# Reshaping a minibinder against ferredoxin

The binder covers a patch of ferredoxin built from several helices and their neighbouring loops. Tyrosine and isoleucine side chains, with a phenylalanine and a proline, give it a largely nonpolar character, interrupted by acidic residues and exposed backbone.

Target sequence: MSVKLQPNMMQNAYDIKICEDYWAYDNESYYIAHVETVCEKYKISPQLLFETIGECFAYLDDVRCEYCGYVCPLQIPADIPYMRSKDSWCCEVCEHAVWREHNHR

Starting binder, 89 residues: MTVKEAKEKLDELYNGSVDEEYIDETLEELADFFEELAEELEDELKEEAEEIAEAIEKLRKPRIYSSKSSSLRAVVVRAIKFLYKYYSQ

Predicted structure:
């Protein structure tokens, strides 16, 4: 399991387990079926599920911005294989700040 | 198109189950669906539905894909979350 989670300070161990199961998407089931499976396991509504995972910051710490080293934030489970397939990645802050249309000198 | 049908089409797009030749038509139908939802909504909900429709329409461009698969799935999840939040009944 390579996804790292930084839960909100108000989230308990139960909330963290929900987030862990949500991010453990196996790529074999449909996304909605995955959502429904997690919801049934924890007896929660999809609305509560999305509220719960929205409070938890998910990231990869082995994919880093090539300029500043910031961790790679994730929005959806499909981001995991996508970001891992890239040779390099530049975070939004560095992308905006650094490059230039000018020569490097 | 119904909310249930919209969810099914979104799920098929996420999973890659829609044949390539039908993807554009599917996106068109979904964009229209969210535009129609937006007509019945107000304030922040209307704005979100309009933004989702616009995001879907942008996926239909004659093709400017830098990371097509990931962008598509991000828009699809955004749309699914919206439908669950306001139409999950």

All structures and binding outcomes here come from computation, not measurement.

The binder docks mainly through two helices. Its helix 1 lies against target Y30, Y31 and I32 and reaches A78, while its helix 4 runs from target I76 across to F50, P46 and Q47. Each variant is made from the parent, meaning the best design so far.

## 1. D11→E/K81→S

Binder D11, in helix 1, rests against target Y30 and I32 and hydrogen-bonds to the backbone of Y31 and I32. K81, in helix 4, lies on target F50. Relative to the parent, this variant is predicted to bind far worse. No reliable docking emerges. Glutamate may be too long for the backbone bonds, or serine too short to cover F50.

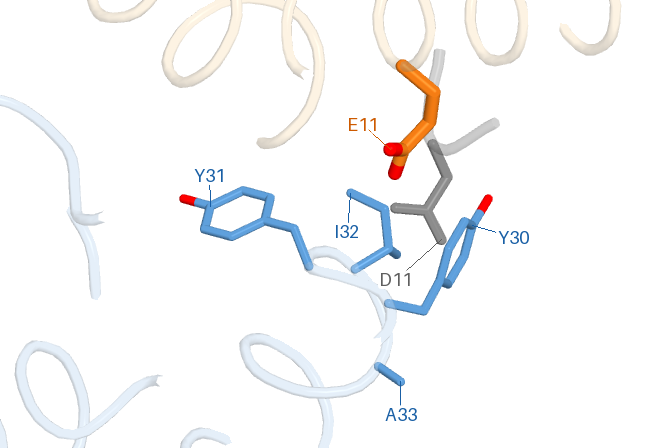
D11→E beside target Y30, Y31 and I32, with the old side chain gray, the new one orange and target residues blue. Only one of the repeated predictions is pictured each time, with dashes for its possible hydrogen bonds; the discussion ignores those that don't recur across predictions.

## 2. V77→N/Y84→E

In helix 4, V77 contacts target Y31 and I76, while Y84 meets target P46 and bonds through its own backbone to Q47. In the modelled complex, these replacements reduce affinity. N77 keeps target I76 and hydrogen-bonds to Y31, but E84 lands near target E36, and binder N15 and S17 let go of target Y30. Repulsion between the acids and loss of the ring are plausible costs.

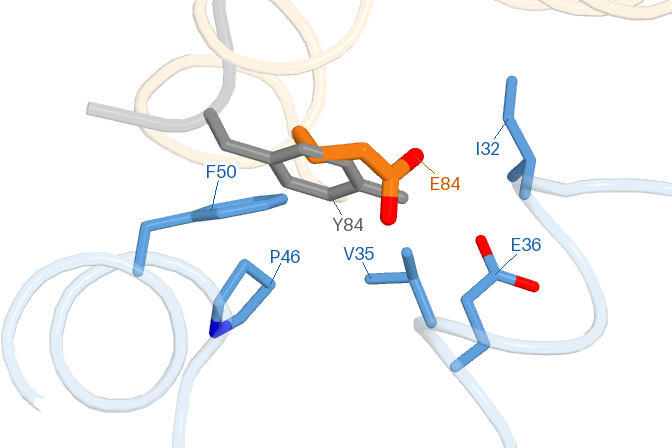
Y84→E among target V35, E36, P46 and F50.

## 3. D11→Y/R73→F

D11 holds the target backbone at Y31 and I32, and R73, in helix 4, leans on target I76 and A78. Versus the parent, the variant is expected to bind much worse. Its placement is uncertain, but a bulky tyrosine probably cannot reproduce aspartate's close backbone bonds.

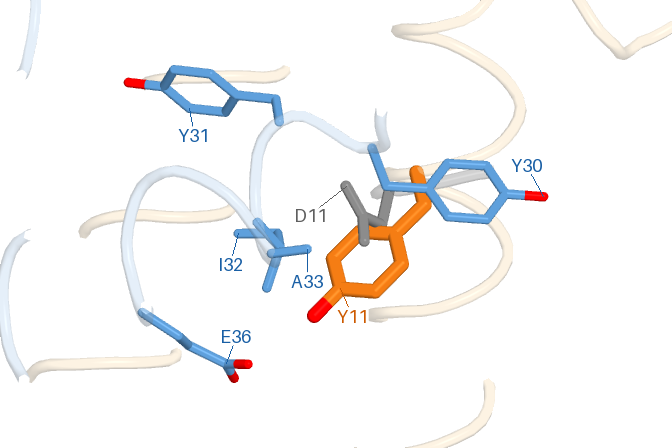
D11→Y near target Y30, Y31, I32 and E36.

## 4. V77→T/K81→F

V77 sits against target Y31 and I76, and K81, a turn along, against target F50. Predicted binding after these replacements is far worse than the parent's. There is no trustworthy complex to inspect. Threonine may bring unwelcome polarity to a nonpolar contact, or phenylalanine may crowd F50.

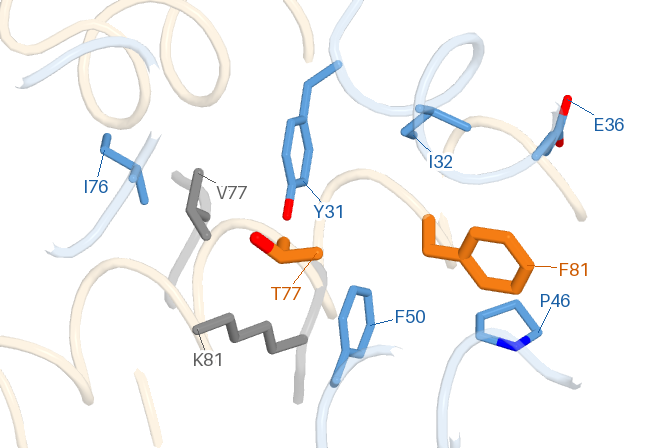
V77→T/K81→F facing target Y31, F50 and I76.

## 5. E12→S/R73→E

E12, in helix 1, only grazes target Y30, whereas R73 contacts target I76 and A78. With these replacements, computed binding improves, and the variant becomes the parent. S12 remains peripheral and E73 keeps only target A78. Binder loop residue K68 now meets target D79 and Y82 and bonds to the backbone of P73. Glutamate may suit the positive, amino-terminal end of the target helix carrying A78, though neither replacement is tested alone.

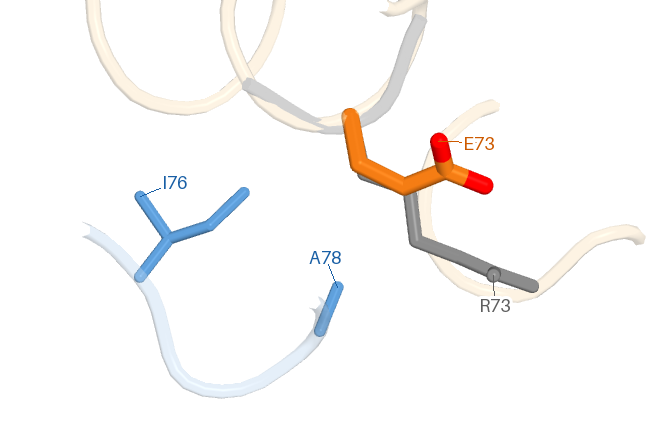
R73→E next to target I76 and A78.

## 6. K7→F/A74→R

K7, in helix 1, lies on target I32, and A74, in helix 4, scarcely reaches target I76. The pair is predicted to enhance affinity and is carried forward. F7 stays on target I32, while R74 extends along target Q75 and I76 to a salt bridge with D79. Binder S70 also bonds to that aspartate and Y84 picks up target V35, although K68 loses its recent contacts. Both the charge pairing and a greasier cover for I32 could contribute.

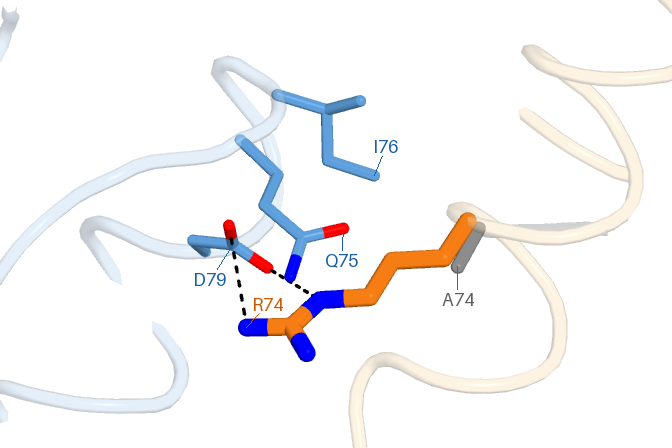
A74→R with target Q75, I76 and D79.

## 7. S12→N/L41→A/P62→Y

S12 brushes target Y30, while L41, in a loop, and P62, in helix 3, make no lasting contact with the target. Relative to the parent, this variant is modelled to bind better, so it takes over as parent. The new side chains stay equally peripheral, and the bond from the Y84 backbone to target Q47, seen in the starting design, returns. The contacts do not readily explain the gain.

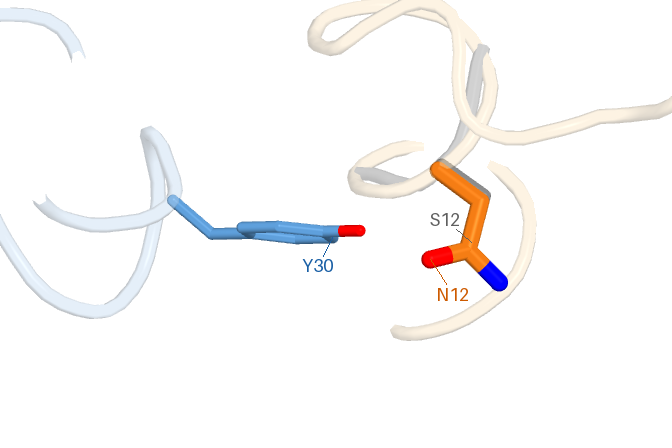
S12→N beside target Y30.

## 8. F7→S/K81→L

F7 covers target I32, and K81 covers target F50. Versus the parent, the variant is predicted to bind worse. L81 still meets target F50, but S7 hardly reaches I32. Binder N15 also loses hydrogen bonds to target Y25 and Y31, and S69 leaves target Y82. Uncovering I32 may loosen helix 1, although leucine could share the blame.

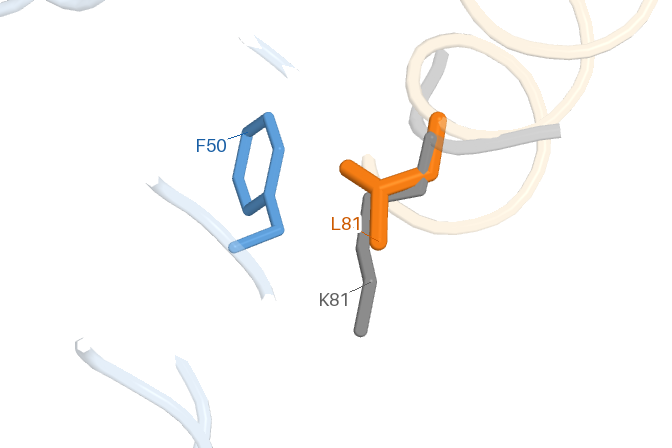
K81→L against target F50.

## 9. D11→M/N12→Y/R74→N

D11 bonds to the target backbone at Y31 and I32, N12 skims target Y30, and R74 pairs with target D79. Expected binding after these replacements falls far below the parent's. The binder finds no convincing position. Methionine cannot mimic aspartate's hydrogen bonds and asparagine cannot form a salt bridge, so both helices probably lose an anchor.

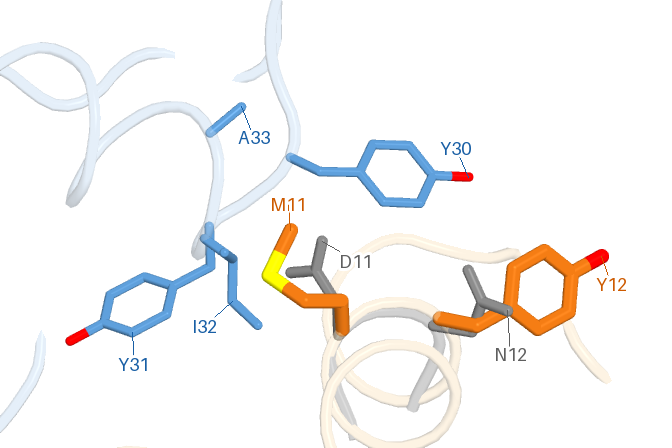
D11→M/N12→Y, laid onto the parent's pose, near target Y30, Y31 and I32.

## 10. K81→T/S88→T

K81 rests on target F50, and S88, late in helix 4, hydrogen-bonds to target Q47. With the two threonines, predicted binding weakens. T81 bonds to target Y31 and touches F50 and I76, while T88 nearly loses target Q47. The binder shifts: Y14 gains bonds to target Y25 and N27, but D11 gives up both backbone bonds. The new contacts apparently do not repay that loss.

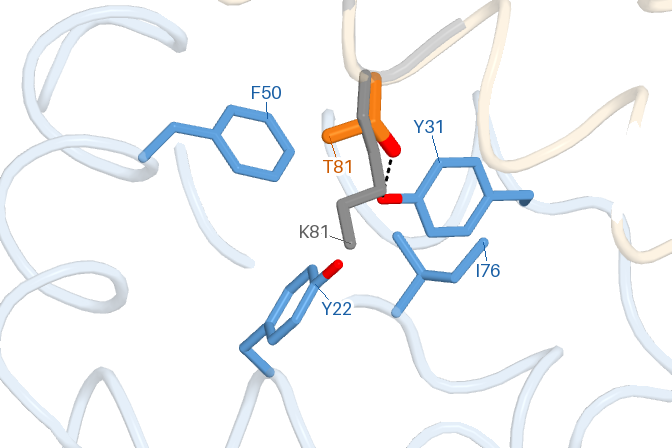
K81→T among target Y22, Y31, F50 and I76, with the old binder laid onto the new pose.

## 11. D11→Y/S17→M/E73→F

D11 grips the target backbone at Y31 and I32, loop residue S17 hydrogen-bonds to target Y30, and E73 touches target A78. Relative to the parent, this variant is computed to bind far worse. No dependable arrangement appears. It shares Y11 and F73 with variant 3, and losing the aspartate is again a likely cause.

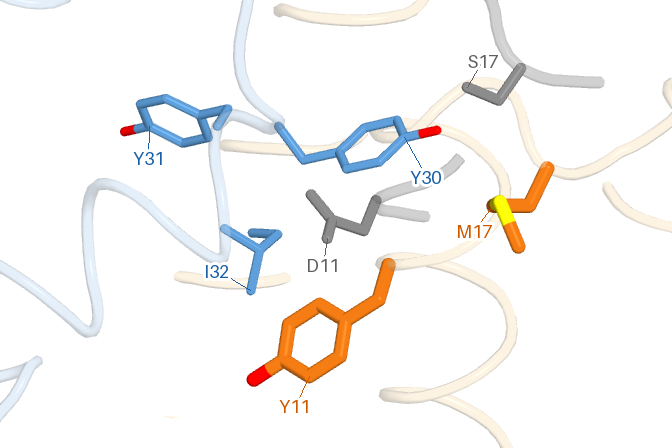
D11→Y/S17→M around target Y30, Y31 and I32.

## 12. K85→M/Q89→R

K85, in helix 4, just reaches target Q47, and the terminal Q89 has no consistent partner. In the modelled complex the change is roughly affinity-neutral, and the parent stays. M85 settles against target Q47 while R89 remains free, suggesting that extra packing at this edge is worth little.

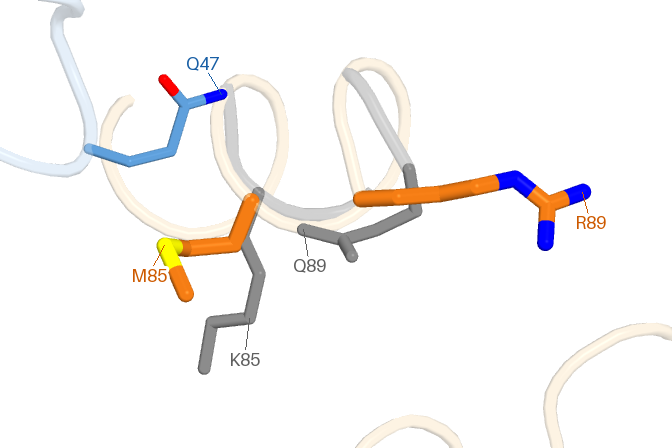
K85→M/Q89→R near target Q47.

## 13. F7→D/D11→N/K68→Q

F7 lies on target I32, D11 bonds to the target backbone beside it, and K68 grazes target Y82. Versus the parent, the variant is expected to bind worse. N11 keeps both backbone bonds, D7 still touches target I32, and Q68 stays marginal, while neighbouring hydrogen bonds rearrange. Aspartate is probably a poor cover for isoleucine, and a neutral amide may hold the backbone less firmly than a carboxylate.

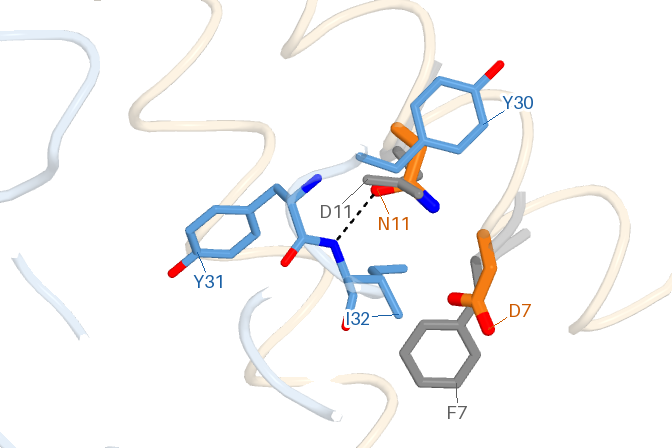
F7→D/D11→N beside target Y30, Y31 and I32.

## 14. Y14→F/R74→I

Y14, in helix 1, nestles among target Y25, Y31 and A78 and bonds to the A78 backbone. R74 runs past target Q75 and I76 to D79. Predicted binding after these replacements is much worse than the parent's. F14 keeps the ring contacts without the hydrogen bond, I74 retains only target I76, and S17 loses its bond to target Y30. Much of the packing survives, which points to the polar links as the cost, without saying which matters most.

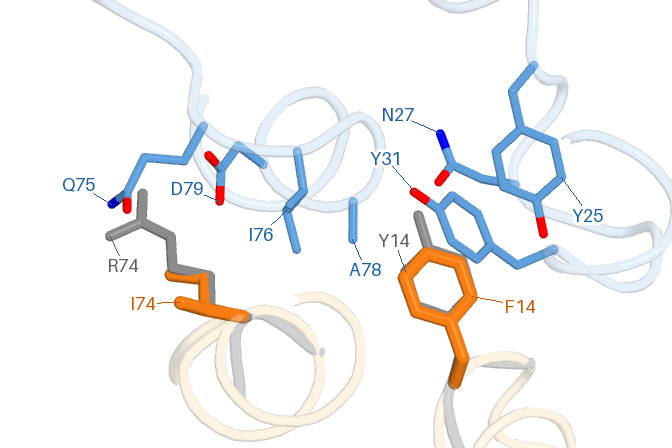
Y14→F/R74→I with target Y25, Y31, I76, A78 and D79.

## 15. Y84→H/K85→R

Y84 spans target V35, P46 and F50, while K85 brushes target Q47. With this pair, modelled binding weakens. H84 contacts only target P46, and R85 is as marginal as the lysine. The smaller, more polar ring probably underfills this nonpolar patch.

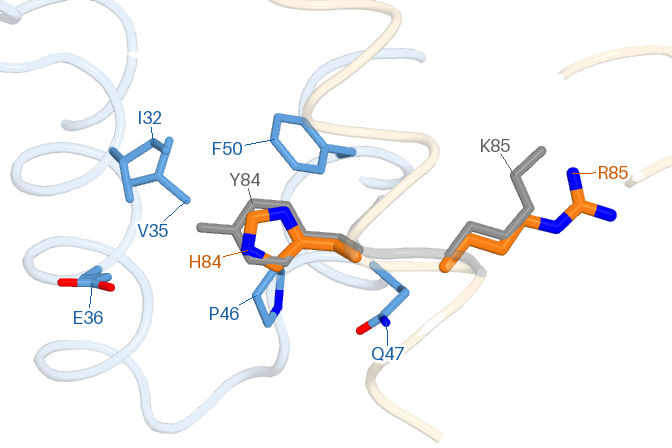
Y84→H/K85→R near target V35, P46, Q47 and F50.

## 16. Y14→V/Y84→N

Y14 sits against target Y25, Y31 and A78, and Y84 against target V35, P46 and F50. Relative to the parent, the variant is predicted to bind far worse. It has no well-defined docking, presumably because each helix loses a broad aromatic contact at once.

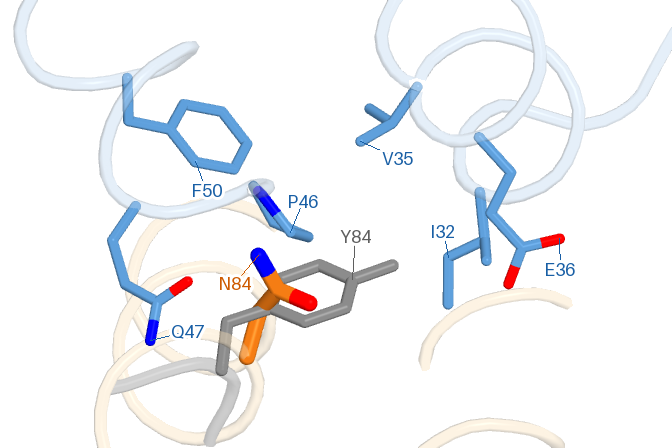
Y84→N, laid onto the parent's pose, by target V35, P46 and F50.

## 17. S69→V/Y84→K

Loop residue S69 touches target Y82, and Y84 covers target V35, P46 and F50. These replacements sharply reduce computed affinity, and the binder's position is unresolved. Lysine could in principle pair with target E36, but seems unable to stand in for the ring. Valine may add a cost of its own.

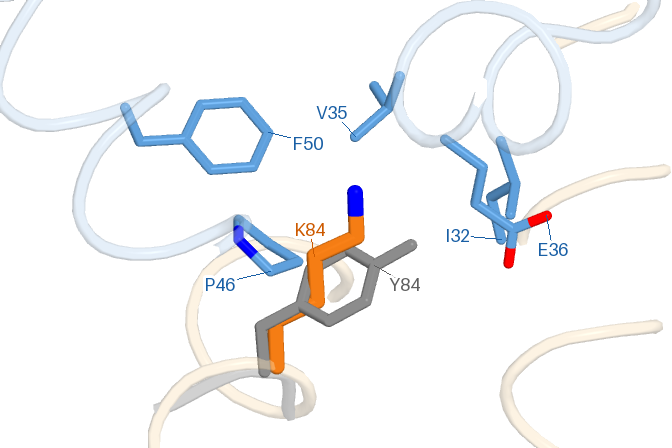
Y84→K, laid onto the parent's pose, among target V35, E36, P46 and F50.

## 18. R74→G/K81→L

R74 lines target Q75 and I76 and pairs with D79, while K81 lies on target F50. Versus the parent, this variant is expected to bind worse. L81 keeps target F50, but G74 only skims target I76. The missing salt bridge and glycine's weak helix propensity are likely costs, though leucine, also present in variant 8, cannot be cleared.

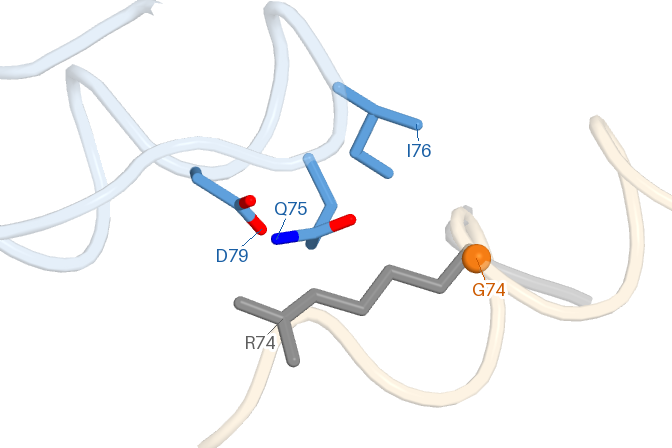
R74→G opposite target Q75, I76 and D79.

## The final design

Variant 7 is the best overall and is predicted to bind far better than the start. It carries K7→F/E12→N/L41→A/P62→Y/R73→E/A74→R.

Final sequence: MTVKEAFEKLDNLYNGSVDEEYIDETLEELADFFEELAEEAEDELKEEAEEIAEAIEKLRKYRIYSSKSSSLERVVVRAIKFLYKYYSQ

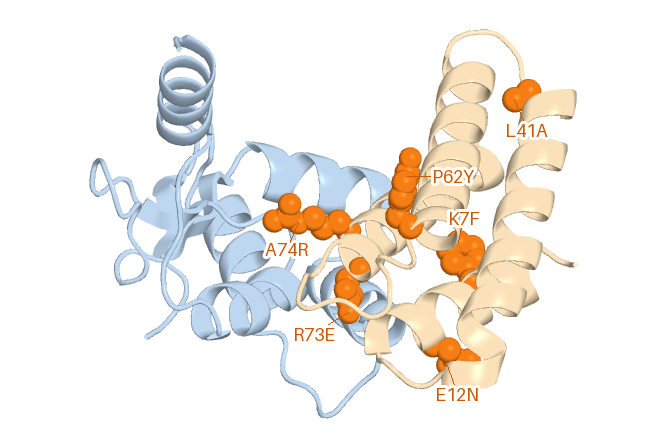
The final complex, with the target pale blue, the binder pale orange and side chains that differ from the start as orange spheres.

## What this target wants from a binder

Every variant combines replacements, so preferences at single positions are inferences. On binder helix 1, the predictions favor a short carboxylate at 11 to hold the backbone of target Y31 and I32, and a tyrosine at 14 whose ring packs while its hydroxyl reaches the backbone of target A78. A large nonpolar residue at 7 suits target I32, and small polar residues at 15 and 17 supply bonds around target Y25 and Y30.

On binder helix 4, they favor arginine at 74 to cross target I76 and pair with D79, and tyrosine at 84 to cover target V35, P46 and F50. Between them, binder V77 and I80 give target Y31 nonpolar partners, and no variant replacing K81 matches its parent. Glutamate is accommodated at 73, while 85 and 89 appear tolerant.

The predictions argue against longer side chains at binder position 11, polar ones at 77, small or charged ones at 84, and giving up the polar links of 14 and 74 for packing alone.